Biochemist: The target is Ribonuclease P protein component 4: MNAIMKYNDQYKVRMIAKERIEKLFRLASECYSRDPVLADRYVELARKIGMKCQVRIPKRFKMYFCKECNSFLVPGANSRIRNRPDGKGKVIITCLKCETIKRYPMNREKIQRKKDFIE

The starting design is a 94-residue minibinder: DEDEDEEEEEELIEEIEFLKEQLKALKEFRDTDKEFIKALKKMIKKAKEEGDEEEAEDIEELLEDWKEILKLTEEIIKLIEKKLKKLKEKLEEQ

Computed backbone of the complex, before any changes:
Amino acid sequence: MNAIMKYNDQYKVRMIAKERIEKLFRLASECYSRDPVLADRYVELARKIGMKCQVRIPKRFKMYFCKECNSFLVPGANSRIRNRPDGKGKVIITCLKCETIKRYPMNREKIQRKKDFIE
Amino acid sequence: DEDEDEEEEEELIEEIEFLKEQLKALKEFRDTDKEFIKALKKMIKKAKEEGDEEEAEDIEELLEDWKEILKLTEEIIKLIEKKLKKLKEKLEEQ
Repeated sequence: MNAIMKYNDQYKVRMIAKERIEKLFRLASECYSRDPVLADRYVELARKIGMKCQVRIPKRFKMYFCKECNSFLVPGANSRIRNRPDGKGKVIITCLKCETIKRYPMNREKIQRKKDFIE
Repeated sequence: DEDEDEEEEEELIEEIEFLKEQLKALKEFRDTDKEFIKALKKMIKKAKEEGDEEEAEDIEELLEDWKEILKLTEEIIKLIEKKLKKLKEKLEEQ
């Protein structure tokens, strides 16, 4: 028997984890302007769930947290976004709390819509 | 002065209601986690009764992971409850 759990049970665990992660990022987004420390705790919980359940954080959220310090990131507030001038559609995001730099293959339209969502 | 007190009171009430909504969401997570943990414990018992110690060990590992998730969820609940207590005390001082 080489399976850790039966397929149906693994599927249930992963679906619970995915739904929880999405709800936690929504909660973080809703509370950031009032309580950024609470938003950071929601990110911490979402990441622990993802690691323990082996579920990836959805790509649409990867710009909204710092992998180094667990901070919930809001472009223009506690993170800085810059475009690469070479025109390859990559952006550079800097966490202003721990100065970690991340490069993402995202176009400017997607980044602006994510900023508008939070604002 | 009465106008300023009414505005501060309204702001406190709004913050309290906001945190209550956040707390409700976290308590729903906590309750779901507790039910899932109960289910995992039953599955461990069943696996041991059937002699499948390898399955029991796998499920025990998952159980410990979800206990850690529940612990963190409860820490956040306590944080929100502490904030609510301070705001309610401040409202009573108004």

Where do they meet?

Structural biologist: All the structures and outcomes here are predicted, not measured. The binder lays two helices across a mostly helical site. The target offers a hydrophobic stretch, including V13, I16, L24, L27, Y42, L45 and I49, bordered by charged residues such as R20, R34, D35, R41 and K52. The best design so far serves as the reference, beginning with this one.

Biochemist: Is the D31K+E55R candidate likely to gain or lose affinity?

Structural biologist: Likely to gain, so it becomes the reference. Binder position 31, in helix 1, has no stable target contact before or after. In helix 2, E55 had none either, but R55 lies against target K6 and forms a salt bridge with D9. Reversing the charge near that aspartate plausibly helps, though the mutations come together and neither can take sole credit.

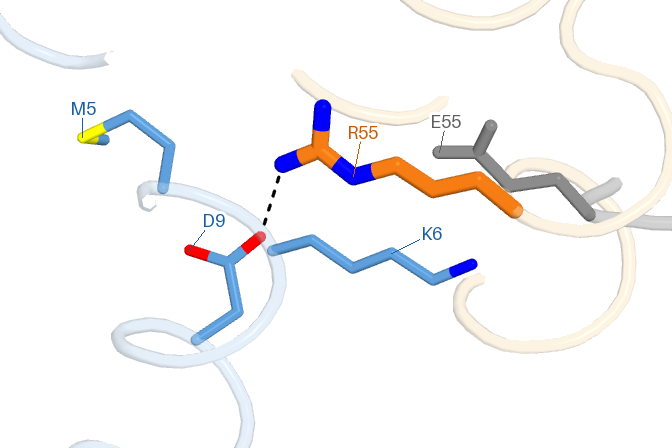
E55R beside target M5, K6 and D9, with the old side chain gray, the new one orange and target residues blue. Throughout, dashed lines are the polar contacts of just the one model drawn; the text follows the consensus of the predictions, so the two can differ.

Biochemist: Does L26F still hold onto the target as well as before?

Structural biologist: Yes, and it is predicted to hold even better. The leucine in helix 1 touched only target Y42, while phenylalanine also reaches L24 and L27. The larger ring seems to fill this hydrophobic patch more completely. L26F joins the reference.

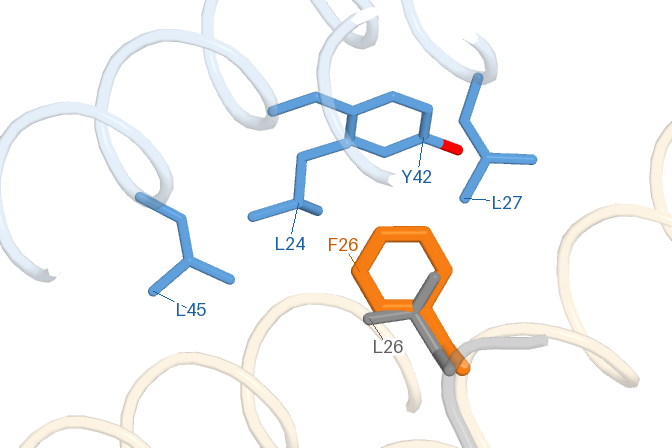
L26F among target L24, L27, Y42 and L45.

Biochemist: Does F18H bind less or more avidly than the reference?

Structural biologist: Less avidly, by prediction, so it is dropped. F18, in helix 1, rests on target C31 and R34. Histidine keeps those contacts and adds a hydrogen bond to the backbone of target E30, but binder E15 loses its salt bridge to R34. That loss, or the smaller and more polar ring, may outweigh the new bond.

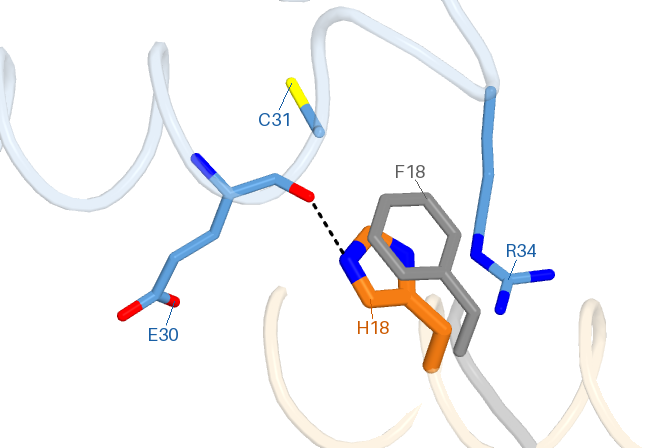
F18H next to target E30, C31 and R34.

Biochemist: Would Q22K gain or lose affinity?

Structural biologist: It is likely to lose a great deal, and Q22 stays. This helix 1 glutamine lies against target Y42 and hydrogen-bonds to it. With lysine, the binder cannot be placed reliably, so the new contacts are unknown. Perhaps a charge is poorly tolerated where a neutral amide meets the tyrosine.

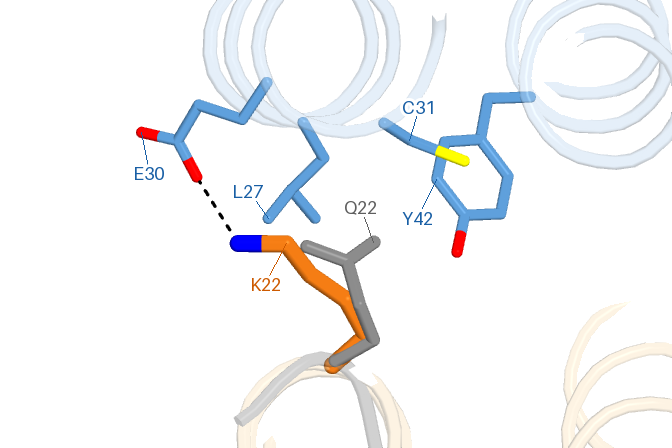
Q22K with target L27, E30, C31 and Y42.

Biochemist: Does E21R hold on as well as the reference?

Structural biologist: Yes, about as well in the prediction. Neither side chain at this helix 1 position makes a lasting target contact. Binder E15 comes near the like-charged target D35, at no evident cost. A tie leaves the reference unchanged.

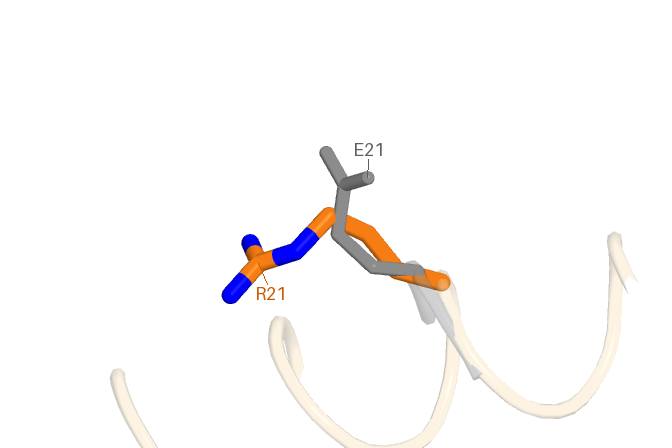
E21R, with no target residue near enough to be drawn.

Biochemist: Is F18E a less or more avid binder?

Structural biologist: Far less avid, as modelled, and it is set aside. Glutamate forms a salt bridge with target R34 but gives up the ring's contact with C31, and binder W66 loses target A17. New contacts elsewhere, including a bridge from binder E68 to target K48, do not rescue it. Charge pairing appears to be a poor substitute for the ring's packing.

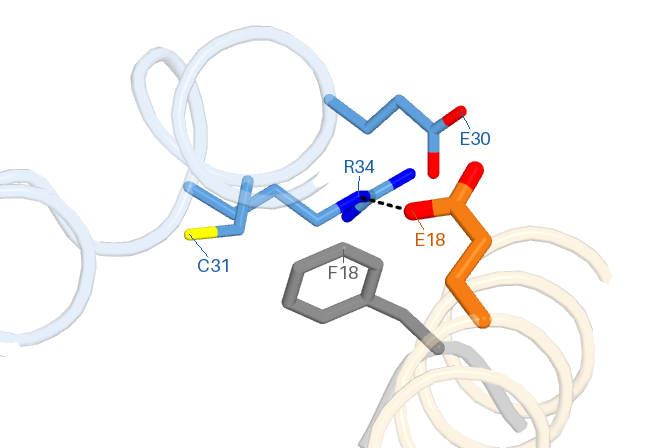
F18E beside target E30, C31 and R34.

Biochemist: Assess whether F18T is likely to gain or lose affinity.

Structural biologist: Likely to lose heavily, so F18 remains. Threonine only grazes target E30, leaving the contacts with C31 and R34 unmade. Binder Q22 picks up target L27, while binder R55 comes close to the similarly charged target K6. A short, branched side chain probably cannot span the gap that the ring fills.

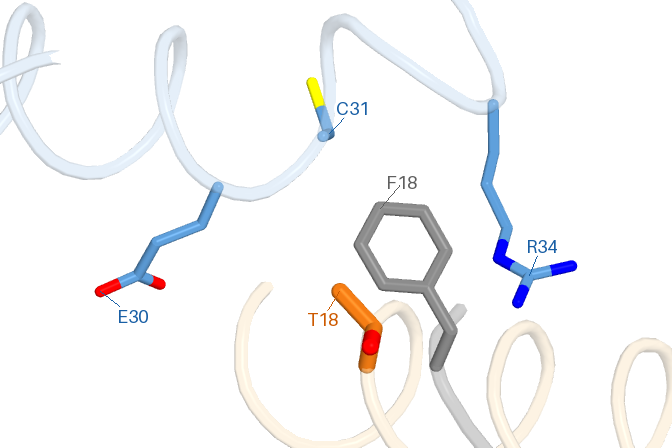
F18T near target E30, C31 and R34.

Biochemist: With L72E, does the binder hold on as well?

Structural biologist: Yes, it is expected to hold about as well, and the reference keeps L72. In helix 2, both side chains lie against target L45 and K48, and glutamate adds a salt bridge to K48. That bridge may simply offset the loss of hydrophobic character.

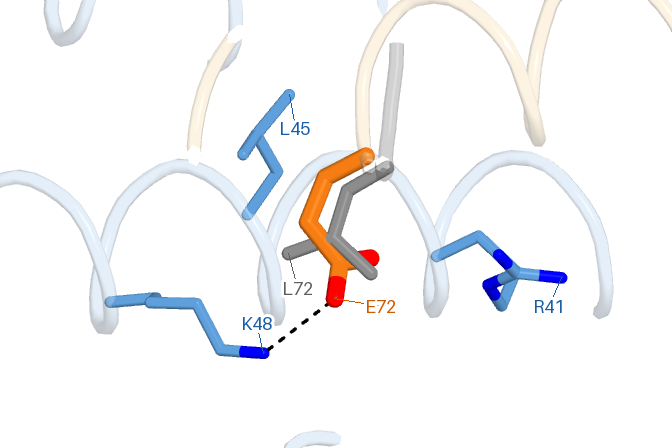
L72E with target R41, L45 and K48.

Biochemist: Does F26I bind less or more avidly?

Structural biologist: Less avidly, the prediction says, so F26 is retained. Isoleucine keeps target Y42 but loses L24 and L27, and binder W66 slips off target A17. Like the original leucine, it is hydrophobic yet touches only the tyrosine, which suggests that size and shape matter here.

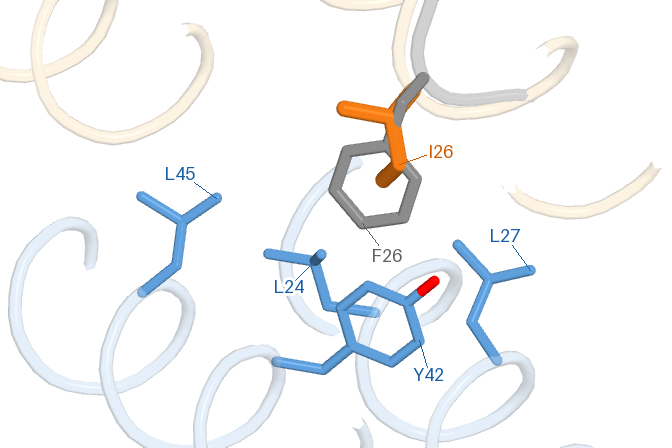
F26I among target L24, L27, Y42 and L45.

Biochemist: Should E68Q gain or lose affinity?

Structural biologist: Likely neither; predicted affinity holds, and E68 stays. Glutamine at this helix 2 position still leans on target K52 but cannot form the glutamate's salt bridge. Such bridges often contribute little when water competes for the charges, which may apply here.

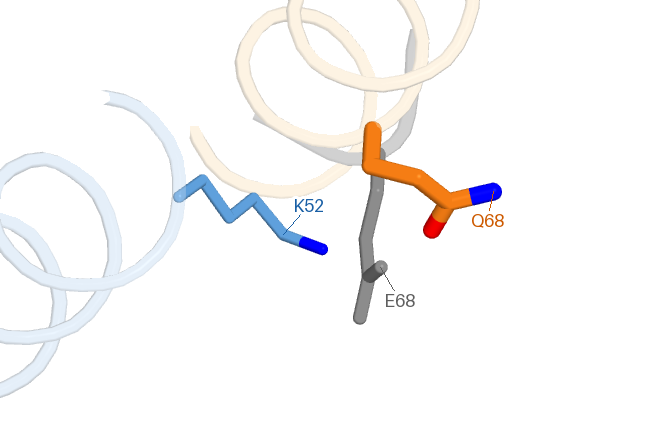
E68Q next to target K52.

Biochemist: Does A25Q keep its hold on the target?

Structural biologist: Yes, about equally well as computed, so it is not adopted. Alanine and glutamine both touch target L27 from helix 1. There seems to be room for a longer, polar side chain, but it finds no new partner.

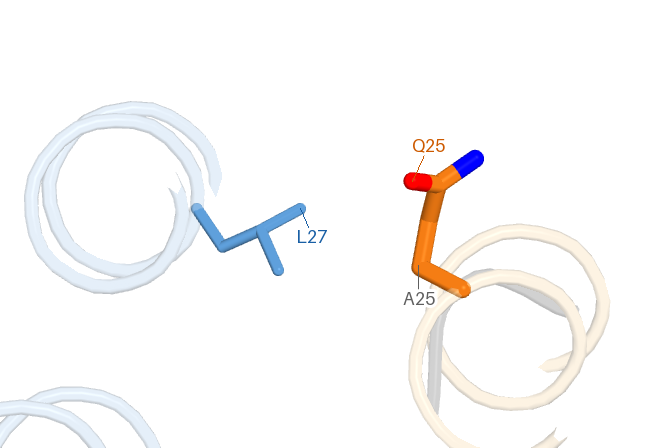
A25Q beside target L27.

Biochemist: Is the R55I+I69V candidate less or more avid?

Structural biologist: It is predicted to be less avid, and neither helix 2 mutation is kept. I55 trades the salt bridge with target D9 for contact with target I4. V69 still meets target I49, with a smaller side chain. The lost bridge, looser packing or both could be responsible.

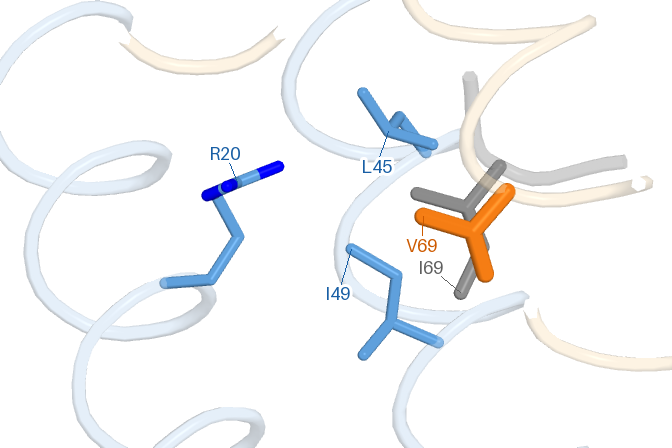
I69V with target R20, L45 and I49.

Biochemist: Is E15D+F36L likely to gain or lose affinity?

Structural biologist: Likely neither, so the reference stands. In helix 1, D15 preserves the salt bridge to target R34. L36 keeps target I16 but loses V13, while binder L62 gains target Q10. The smaller side chains appear tolerated together, though their separate effects are unknown.

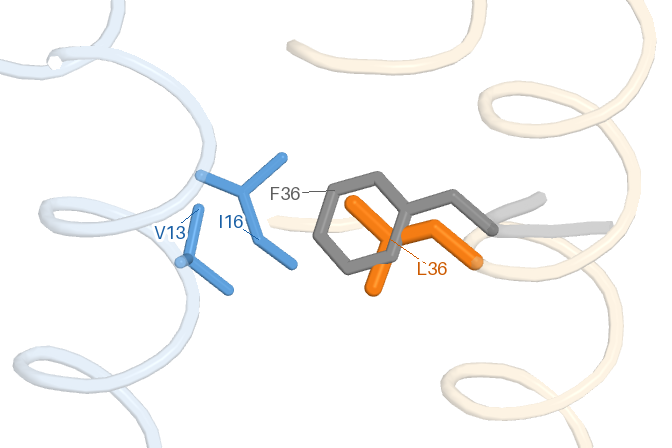
F36L near target V13 and I16.

Biochemist: Does E68Y hold on as well as before?

Structural biologist: Yes, the modelled hold is about the same, and the mutation is left out. Tyrosine lies along target K52 without the salt bridge. As with glutamine, removing the binder's negative charge here seems to cost little.

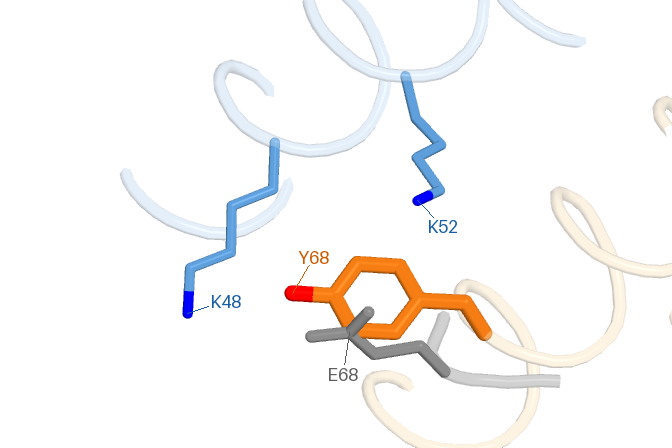
E68Y beside target K48 and K52.

Biochemist: Does D65Q bind less or more avidly?

Structural biologist: About equally avidly by prediction, so D65 remains. The helix 2 aspartate rests against target K52, whereas glutamine hydrogen-bonds to that residue's backbone. It looks like an even exchange.

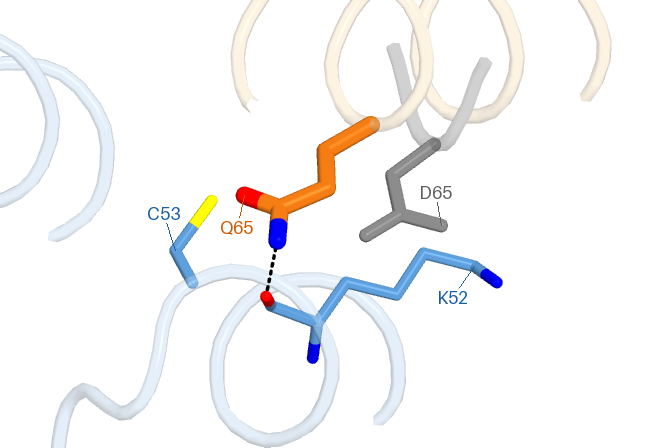
D65Q with target K52 and C53.

Biochemist: Would F18H+E21R gain or lose affinity?

Structural biologist: Likely neither; computed affinity holds, and the reference is unchanged. H18 rests on target C31 and R34 as phenylalanine does, and R21 has no stable target contact. Binder E15 keeps the bridge to R34 that it lost with F18H alone, which may explain the difference. The contacts do not show how R21 would bring that about.

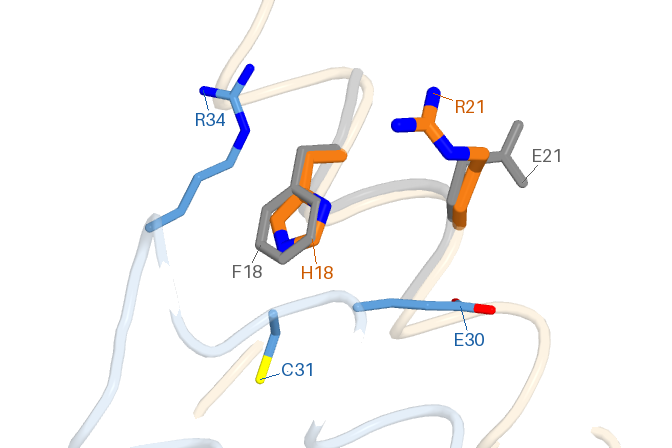
F18H+E21R with target E30, C31 and R34.

Biochemist: Does L79R still hold onto the target as well?

Structural biologist: Yes, about as well in the prediction, and it is not carried forward. The helix 2 leucine touches target L38, while arginine gives that up and sits near the positive target R41. Both changes look unfavorable, so the contacts do not explain the tie.

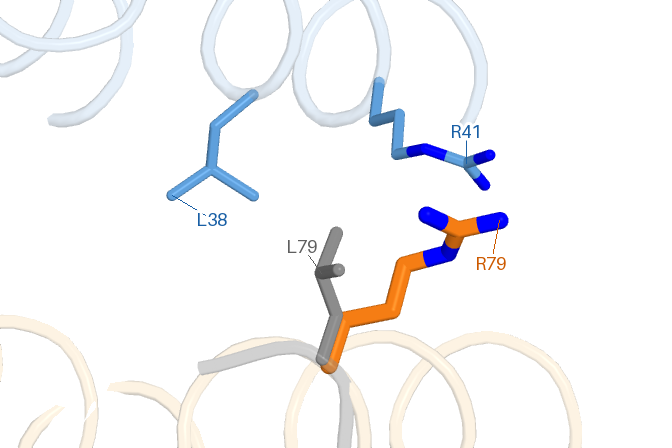
L79R near target L38 and R41.

Biochemist: Which design is best overall?

Structural biologist: The one carrying L26F+D31K+E55R, which has a confidently modelled interface and is predicted to bind better than the start: DEDEDEEEEEELIEEIEFLKEQLKAFKEFRKTDKEFIKALKKMIKKAKEEGDEERAEDIEELLEDWKEILKLTEEIIKLIEKKLKKLKEKLEEQ

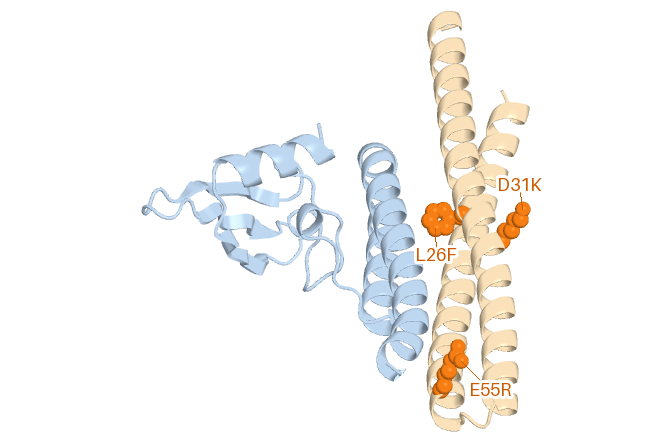
The whole final complex, with the target pale blue, the binder pale orange and the side chains of L26F, D31K and E55R as orange spheres.

Biochemist: What does this target want from a binder?

Structural biologist: The predictions favor aromatic packing from helix 1. Phenylalanine at binder position 26 spans target L24, L27 and Y42, where leucine and isoleucine fall short. Position 18 favors phenylalanine against target C31 and R34, with histidine matching it only alongside E21R. Between them, binder Q22 supplies a neutral hydrogen bond to target Y42. Glutamate or threonine at 18 and lysine at 22 are the clearest things to avoid.

On helix 2, the predictions favor keeping R55 opposite target D9 and I69 against target I49, although neither is varied alone. Binder F29, W66 and I76 add hydrophobic contacts, and D33 and K83 add salt bridges, but alternatives there are unexplored. Binder positions 21, 25, 65, 68, 72 and 79 tolerate the mutations tried without a predicted gain. An extra salt bridge is no assurance of improvement, especially when it replaces a well-seated aromatic ring.